# Nanobody design against human PTPN20

Target, tyrosine-protein phosphatase non-receptor type 20 (PTPN20): IMQEFMALELKNLPGEFNSGNQPSNREKNRYRDILPYDSTRVPLGKSKDYINASYIRIVNCGEEYFYIATQGPLLSTIDDFWQMVLENNSNVIAMITREIEGGIIKCYHYWPISLKKPLELKHFRVFLENYQILQYFIIRMFQVVEKSTGTSHSVKQLQFTKWPDHGTPASADSFIKYIRYARKSHLTGPMVVHCSAGIGRTGVFLCVDVVFCAIVKNCSFNIMDIVAQMREQRSGMVQTKEQYHFCYDIVLEV

Starting nanobody, numbered sequentially along its chain: QVQLQESGGGLVQPGGSLRLSCAASGFTFSSYRMSWVRQAPGEGREWVSSISSSGGSTDYADSVKGRFTIARDNVKNTLYLLMDSLKSDDTAVYYCAKEGSSTSDSSPDSFDSWGQGTQVTVSS

Predicted complex (target, then binder):
Amino acid sequence: IMQEFMALELKNLPGEFNSGNQPSNREKNRYRDILPYDSTRVPLGKSKDYINASYIRIVNCGEEYFYIATQGPLLSTIDDFWQMVLENNSNVIAMITREIEGGIIKCYHYWPISLKKPLELKHFRVFLENYQILQYFIIRMFQVVEKSTGTSHSVKQLQFTKWPDHGTPASADSFIKYIRYARKSHLTGPMVVHCSAGIGRTGVFLCVDVVFCAIVKNCSFNIMDIVAQMREQRSGMVQTKEQYHFCYDIVLEV
Amino acid sequence: QVQLQESGGGLVQPGGSLRLSCAASGFTFSSYRMSWVRQAPGEGREWVSSISSSGGSTDYADSVKGRFTIARDNVKNTLYLLMDSLKSDDTAVYYCAKEGSSTSDSSPDSFDSWGQGTQVTVSS
Repeated sequence: IMQEFMALELKNLPGEFNSGNQPSNREKNRYRDILPYDSTRVPLGKSKDYINASYIRIVNCGEEYFYIATQGPLLSTIDDFWQMVLENNSNVIAMITREIEGGIIKCYHYWPISLKKPLELKHFRVFLENYQILQYFIIRMFQVVEKSTGTSHSVKQLQFTKWPDHGTPASADSFIKYIRYARKSHLTGPMVVHCSAGIGRTGVFLCVDVVFCAIVKNCSFNIMDIVAQMREQRSGMVQTKEQYHFCYDIVLEV
Repeated sequence: QVQLQESGGGLVQPGGSLRLSCAASGFTFSSYRMSWVRQAPGEGREWVSSISSSGGSTDYADSVKGRFTIARDNVKNTLYLLMDSLKSDDTAVYYCAKEGSSTSDSSPDSFDSWGQGTQVTVSS
């Protein structure tokens, strides 16, 4: 396990970060050194505007699993985030962070605060239709109304709340239930998955989701190969050796 | 037949205390993780607290941590919630819930049985 992670760390990957490094886009990045590759970044609208987000396609046993890995939205990028979700027809957002952890802001509160007041965006209005606060995650049902047409789009957000401030969860059980529910909730478009930076906990989520799908189909899988595929499409996916080891720990629990 | 009956709710002033009970029958109480869940009118459901089958492990929602205490008596087949320093935000119907073995699309948690609830009202 450790030797696999070290091999992944040493691998040279070709790719450029020109769009994320532009001075005009610097304020759109939560972390200056965590950027999407130019070739796999998610474009916004016809102008292909910038958001810190990457398309991720993982192939295992002839099946393709499609995700958007992204940072936790900033106050200045909330409109862009919802535009990305809707332009890609995504119905699931997996948020693997609390807004504040250890006194540090990890992700801005980018959704309507209450059932009573919608979030007003430039082209959309986002309503919180319902929510449930579970032991290990929060389910939020949103209706997004396009102002120009009056059409509605349903989005389910699943916020995992049990990731410790440091390290990885001591028990995999809560995270397993979270991932399985997210997969069952998926209907359209890529799953949008984020934590704070969109590479660490997000990488663990993607890896384990692919493995669970493989197990259901009685198909082989290779965690090192899955992580290698992710890293080709967004730099540094599965950020630490502890997170890499946790992917294996989760599989053993299943 | 699983039966869960909550009691001990009522009207209380802010800063006050209440003790909720849940009498369990129809299953081997000591074999199951148990929880409290609440729901205020016009709001979503909120998990409050859980306790392991033995009582050795407890967990609390951040909204109640330090103010509420979950306990169980496996001899009397009773689950408890001790609520201190009550706030208006604690006003809700409180439900006792039994953990099952599976999660379904209609129930994204692991609970398979619920009580009818007891009303807690905190008003100034």

All structures and outcomes here are computed predictions, not laboratory measurements.

## Step 1: D59Y+P108E

Binder D59, in CDR2, hydrogen-bonds to target Q135, while P108, in CDR3, rests against target L134, I139 and Y181. Mutating both is predicted to diminish binding sharply, so the starting design remains the baseline. No reliable pose emerges. Losing the hydrogen bond or placing a charge against hydrophobic residues could each be responsible.

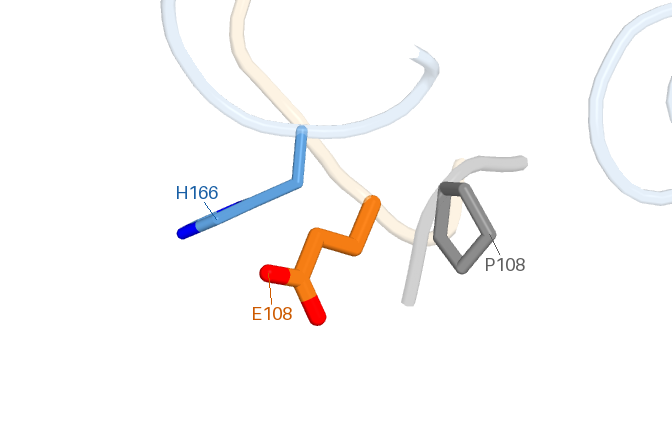
P108E near target H166, with the old binder overlaid on the new pose (old side chain gray, new orange, target residues blue). Only one of the repeated predictions is pictured each time, with dashes for its possible hydrogen bonds; the discussion ignores those that don't recur across predictions.

## Step 2: S104L+S110Y

In CDR3, S104 has no stable contact and S110 grazes target K177. Predicted binding is essentially unchanged, and the baseline stands. L104 meets target R180 and forms a backbone hydrogen bond with it, while Y110 leans on target K177. These contacts may bury too little hydrophobic surface to matter.

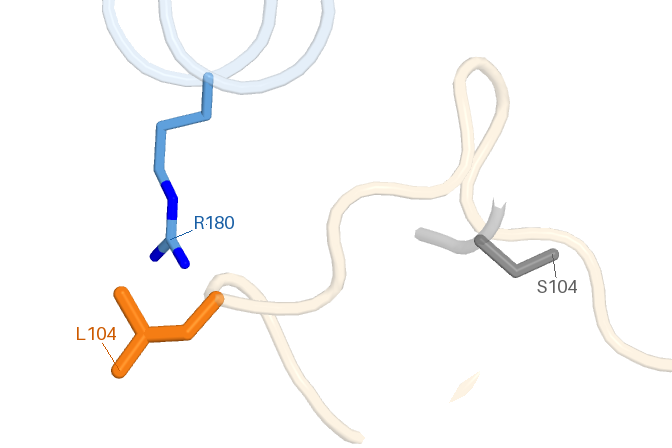
S104L beside target R180, with the old binder overlaid on the new pose.

## Step 3: S102W

S102, also in CDR3, lacks a consistent target partner. Tryptophan comes out level in the prediction and is not adopted. Its ring lies against target K177, apparently too little support by itself.

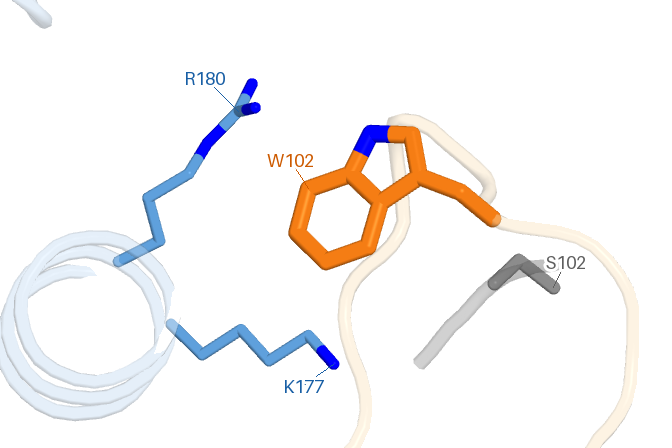
S102W with target K177 and R180.

## Step 4: S102W+S104L+S110Y

Of these binder serines, only S110 reaches the target, brushing K177. The combination is predicted to boost binding and becomes the baseline.

The pose shifts. L104 now reaches a hydrophobic patch of target F212, I215, V216 and V254, W102 covers target I176 and K177, and Y110 meets target L134. Binder P108 gives up target I139 and Y181. Since neither part helps separately, the side chains probably cooperate to support a pose that buries them better.

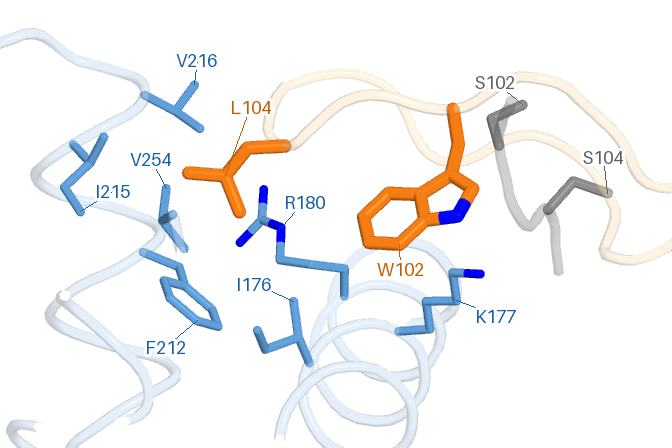
S104L+S102W among target I176, K177, R180, F212, I215, V216 and V254, with the old binder overlaid on the new pose.

## Step 5: S50G+S107L+D109Y

S50, in CDR2, skims target Q135. In CDR3, S107 contacts target K184 and makes a backbone hydrogen bond to it, while D109 only brushes it. This variant comes out behind in the prediction and is dropped.

L107 still touches target K184 but without the hydrogen bond, and neither G50 nor Y109 holds a contact. Losing that bond, or an acidic group near the lysine, may account for the decline.

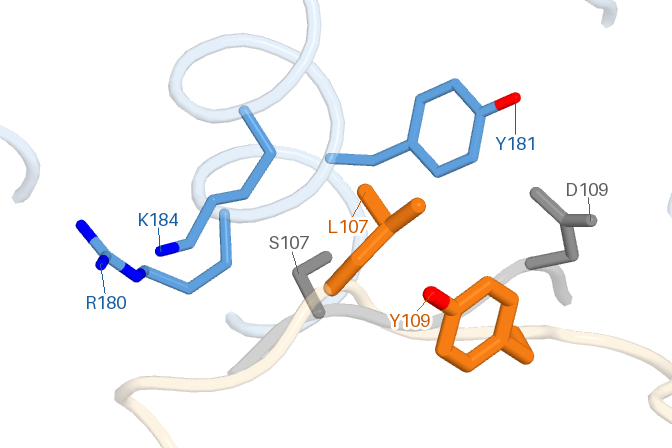
S107L+D109Y with target R180, Y181 and K184.

## Step 6: S50G+W102H+S107W

Binder W102 covers target I176 and K177, S107 bonds to target K184, and S50 skims target Q135. The mutations are predicted to diminish binding slightly, leaving the baseline in place. H102 hardly reaches target K177, while W107 settles against target K177 and R180. Lost hydrophobic coverage at 102 plausibly outweighs anything gained at 107.

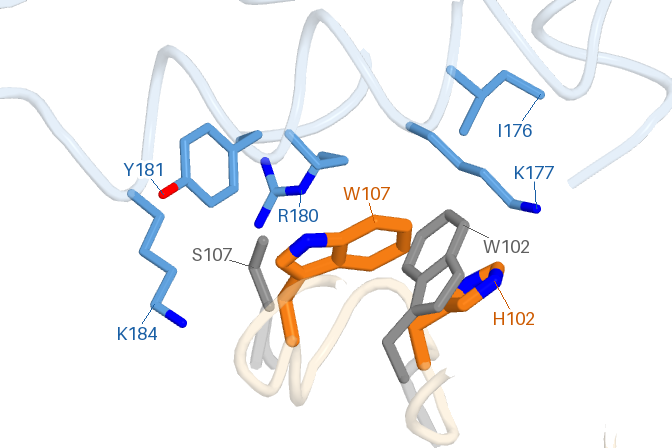
S107W+W102H among target I176, K177, R180, Y181 and K184.

## Step 7: S50G+S107Y

Again, binder S50 lightly touches target Q135 and S107 bonds to target K184. The pair comes out slightly ahead in the prediction and is carried forward. Y107 loses the backbone bond but lies against target R180 and K184, whose long carbon segments can support a ring. That may explain the gain, although G50, which has no steady contact, is never tested alone.

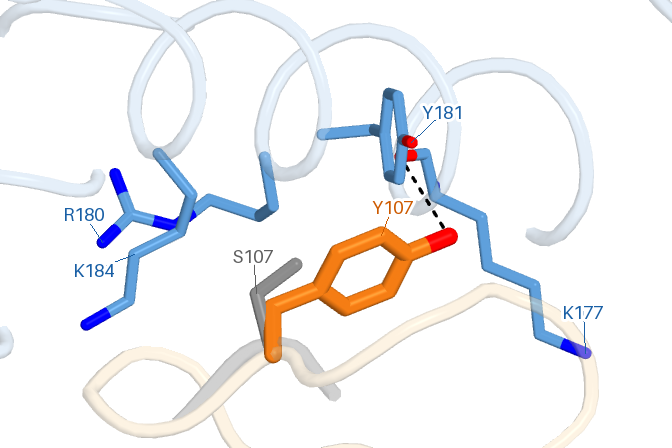
S107Y with target K177, R180, Y181 and K184.

## Step 8: L104I+Y107Q

Binder L104 sits against target R180, F212, I215 and V254, and Y107 spans target R180 and K184. Predicted binding diminishes, so neither mutation stays. I104 misses target I215, and Q107 hydrogen-bonds to target K184 but leaves R180. Snug packing seems more valuable here than extra polar bonds, though either mutation could carry the cost.

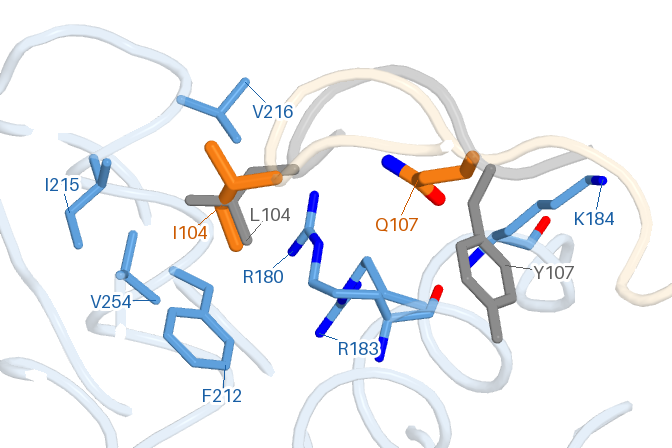
L104I+Y107Q with target residues including R180, K184, F212, I215 and V254.

## Step 9: S101R

S101, in CDR3, has no lasting target contact. Arginine makes no appreciable difference to the prediction and is set aside. It finds no partner either. Elsewhere, target R180 trades contact with binder L104 for new interactions with binder W102 and Y107, changes that may cancel out.

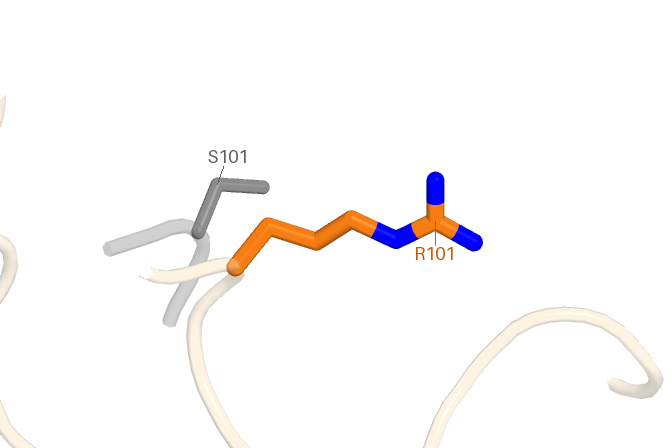
S101R, with no target residue close enough to draw.

## Step 10: S101P+D105Y+Y107L

In CDR3, S101 is unengaged, D105 touches target V216, and Y107 lies along target R180 and K184. The prediction is roughly a tie, and the baseline holds.

L107 adds target Y181 and a backbone hydrogen bond to target K184. Y105 reaches only target V216, and P101 stays unengaged. Binder L104 loses its backbone bond to target R180, possibly offsetting the additions.

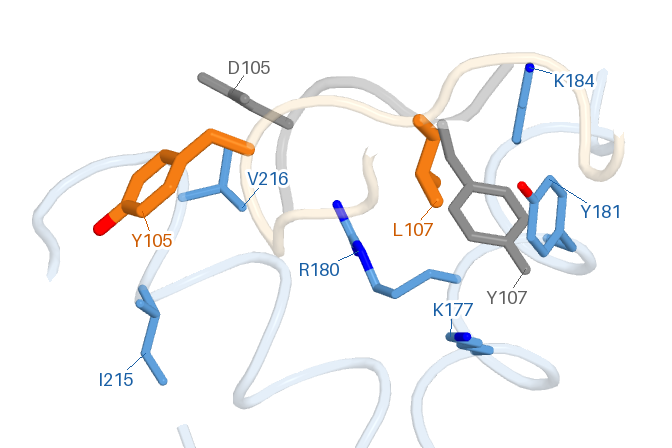
Y107L+D105Y with target residues including R180, Y181, K184 and V216.

## Step 11: D105W+Y107L

Binder D105 meets target V216, and Y107 meets target R180 and K184. These mutations are predicted to boost binding, and both enter the baseline.

W105 spans target I215 and V216, while L107 fits against target R180, Y181 and K184, with a backbone bond to the last. Broader hydrophobic coverage is the likely benefit. The contrast with step 10 could reflect tryptophan at 105, the absence of proline at 101, or both.

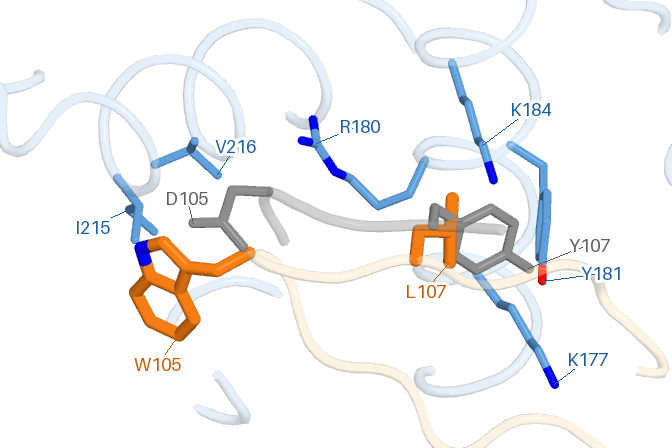
Y107L+D105W with target K177, R180, Y181, K184, I215 and V216.

## Step 12: S101R+W105Y+Y110W

Binder S101 is unengaged and W105 covers target I215 and V216. Y110 nestles among target L134, F137, K177 and Y181, with a backbone hydrogen bond to Y181. The prediction puts this variant behind, and it is discarded.

W110 gains target Y136 but loses Y181, Y105 keeps only target V216, and R101 remains unengaged. Binder R33 loses its hydrogen bond to target Q135, and binder E99 its salt bridge to target K177. The bulkier ring at 110 may disturb its surroundings.

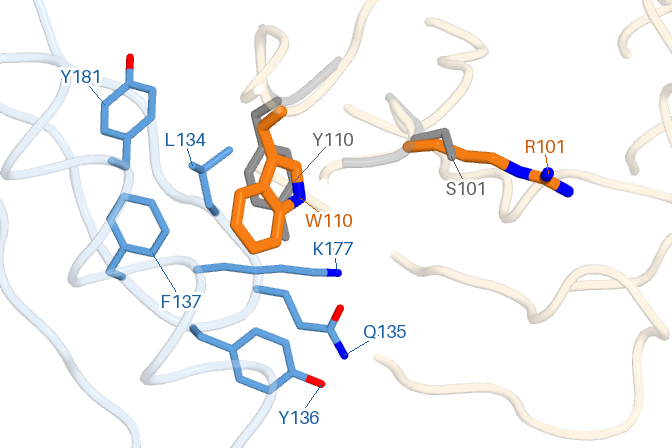
Y110W+S101R with target L134, Q135, Y136, F137, K177 and Y181.

## Step 13: S101R+W105Y+L107Y

Binder L107 contacts target R180, Y181 and K184, W105 contacts target I215 and V216, and S101 has no partner. The set probably comes out behind in the prediction, so the baseline stays.

Y107 hydrogen-bonds to target R180 but leaves Y181, Y105 leaves target I215, and R101 engages nothing. Binder P108 and Y110 also lose backbone bonds to target Y181, suggesting that leucine better preserves the loop's fit there.

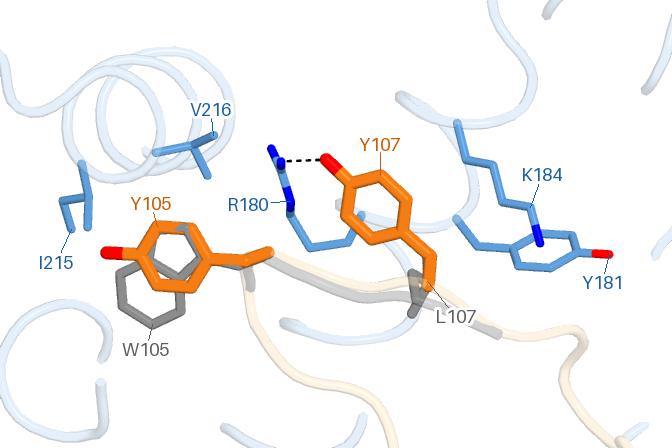
L107Y+W105Y with target R180, Y181, K184, I215 and V216.

## Step 14: S101R+W105Y+S106E

In CDR3, S101 and S106 lack stable contacts, while W105 lies over target I215 and V216. Predicted binding holds about steady, and the mutations are not kept. Y105 retains only target V216, and neither R101 nor E106 finds a partner. Unless E106 compensates, S101R+W105Y appears tolerated, pointing to Y110W and L107Y as the likelier liabilities in steps 12 and 13.

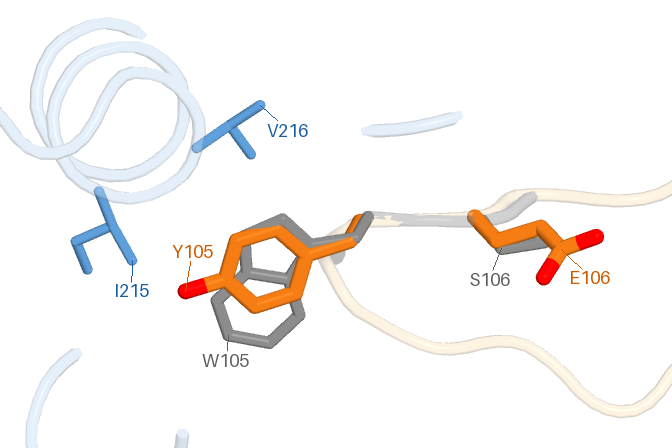
W105Y+S106E with target I215 and V216.

## Final design: S50G+S102W+S104L+D105W+S107L+S110Y

The best design, from step 11, comes out far ahead of the start in the prediction, with a confidently modelled interface.

Final sequence: QVQLQESGGGLVQPGGSLRLSCAASGFTFSSYRMSWVRQAPGEGREWVSGISSSGGSTDYADSVKGRFTIARDNVKNTLYLLMDSLKSDDTAVYYCAKEGSWTLWSLPDYFDSWGQGTQVTVSS

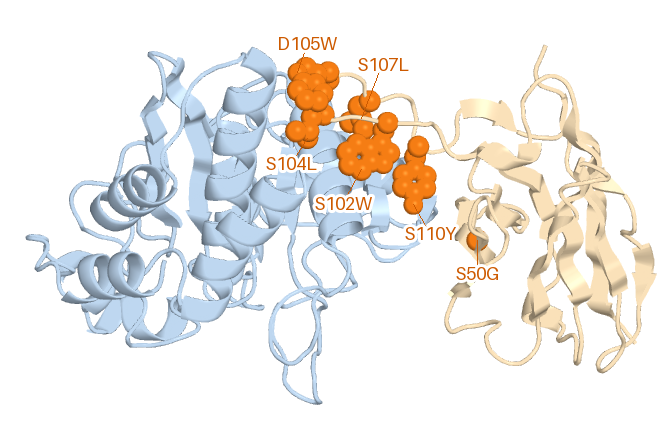
The final complex, with the target pale blue, the binder pale orange and side chains that differ from the start as orange spheres.

## What PTPN20 wants from a binder

The predictions favor keeping the original anchor. Binder framework residues 43–47 run along the target strand at Y131 and I133, largely through backbone hydrogen bonds, while polar binder R33 and D59 hold target Q135.

In CDR3, they favor hydrophobic side chains working together: tryptophan at 102 over target I176 and K177, leucine at 104 against target F212, I215 and V254, and tyrosine at 110 among target L134, F137 and Y181. An aromatic at 105 covers target V216, with tryptophan also reaching I215, and leucine at 107 then suits target R180, Y181 and K184. Acidic binder E99 pairs with target K177.

The predictions disfavor D59Y+P108E most strongly. Combinations containing binder H102, I104, Q107, Y109 or W110 also fall behind, though none of these residues is tested alone. Added charges at binder 101 and 106 bring no evident predicted benefit.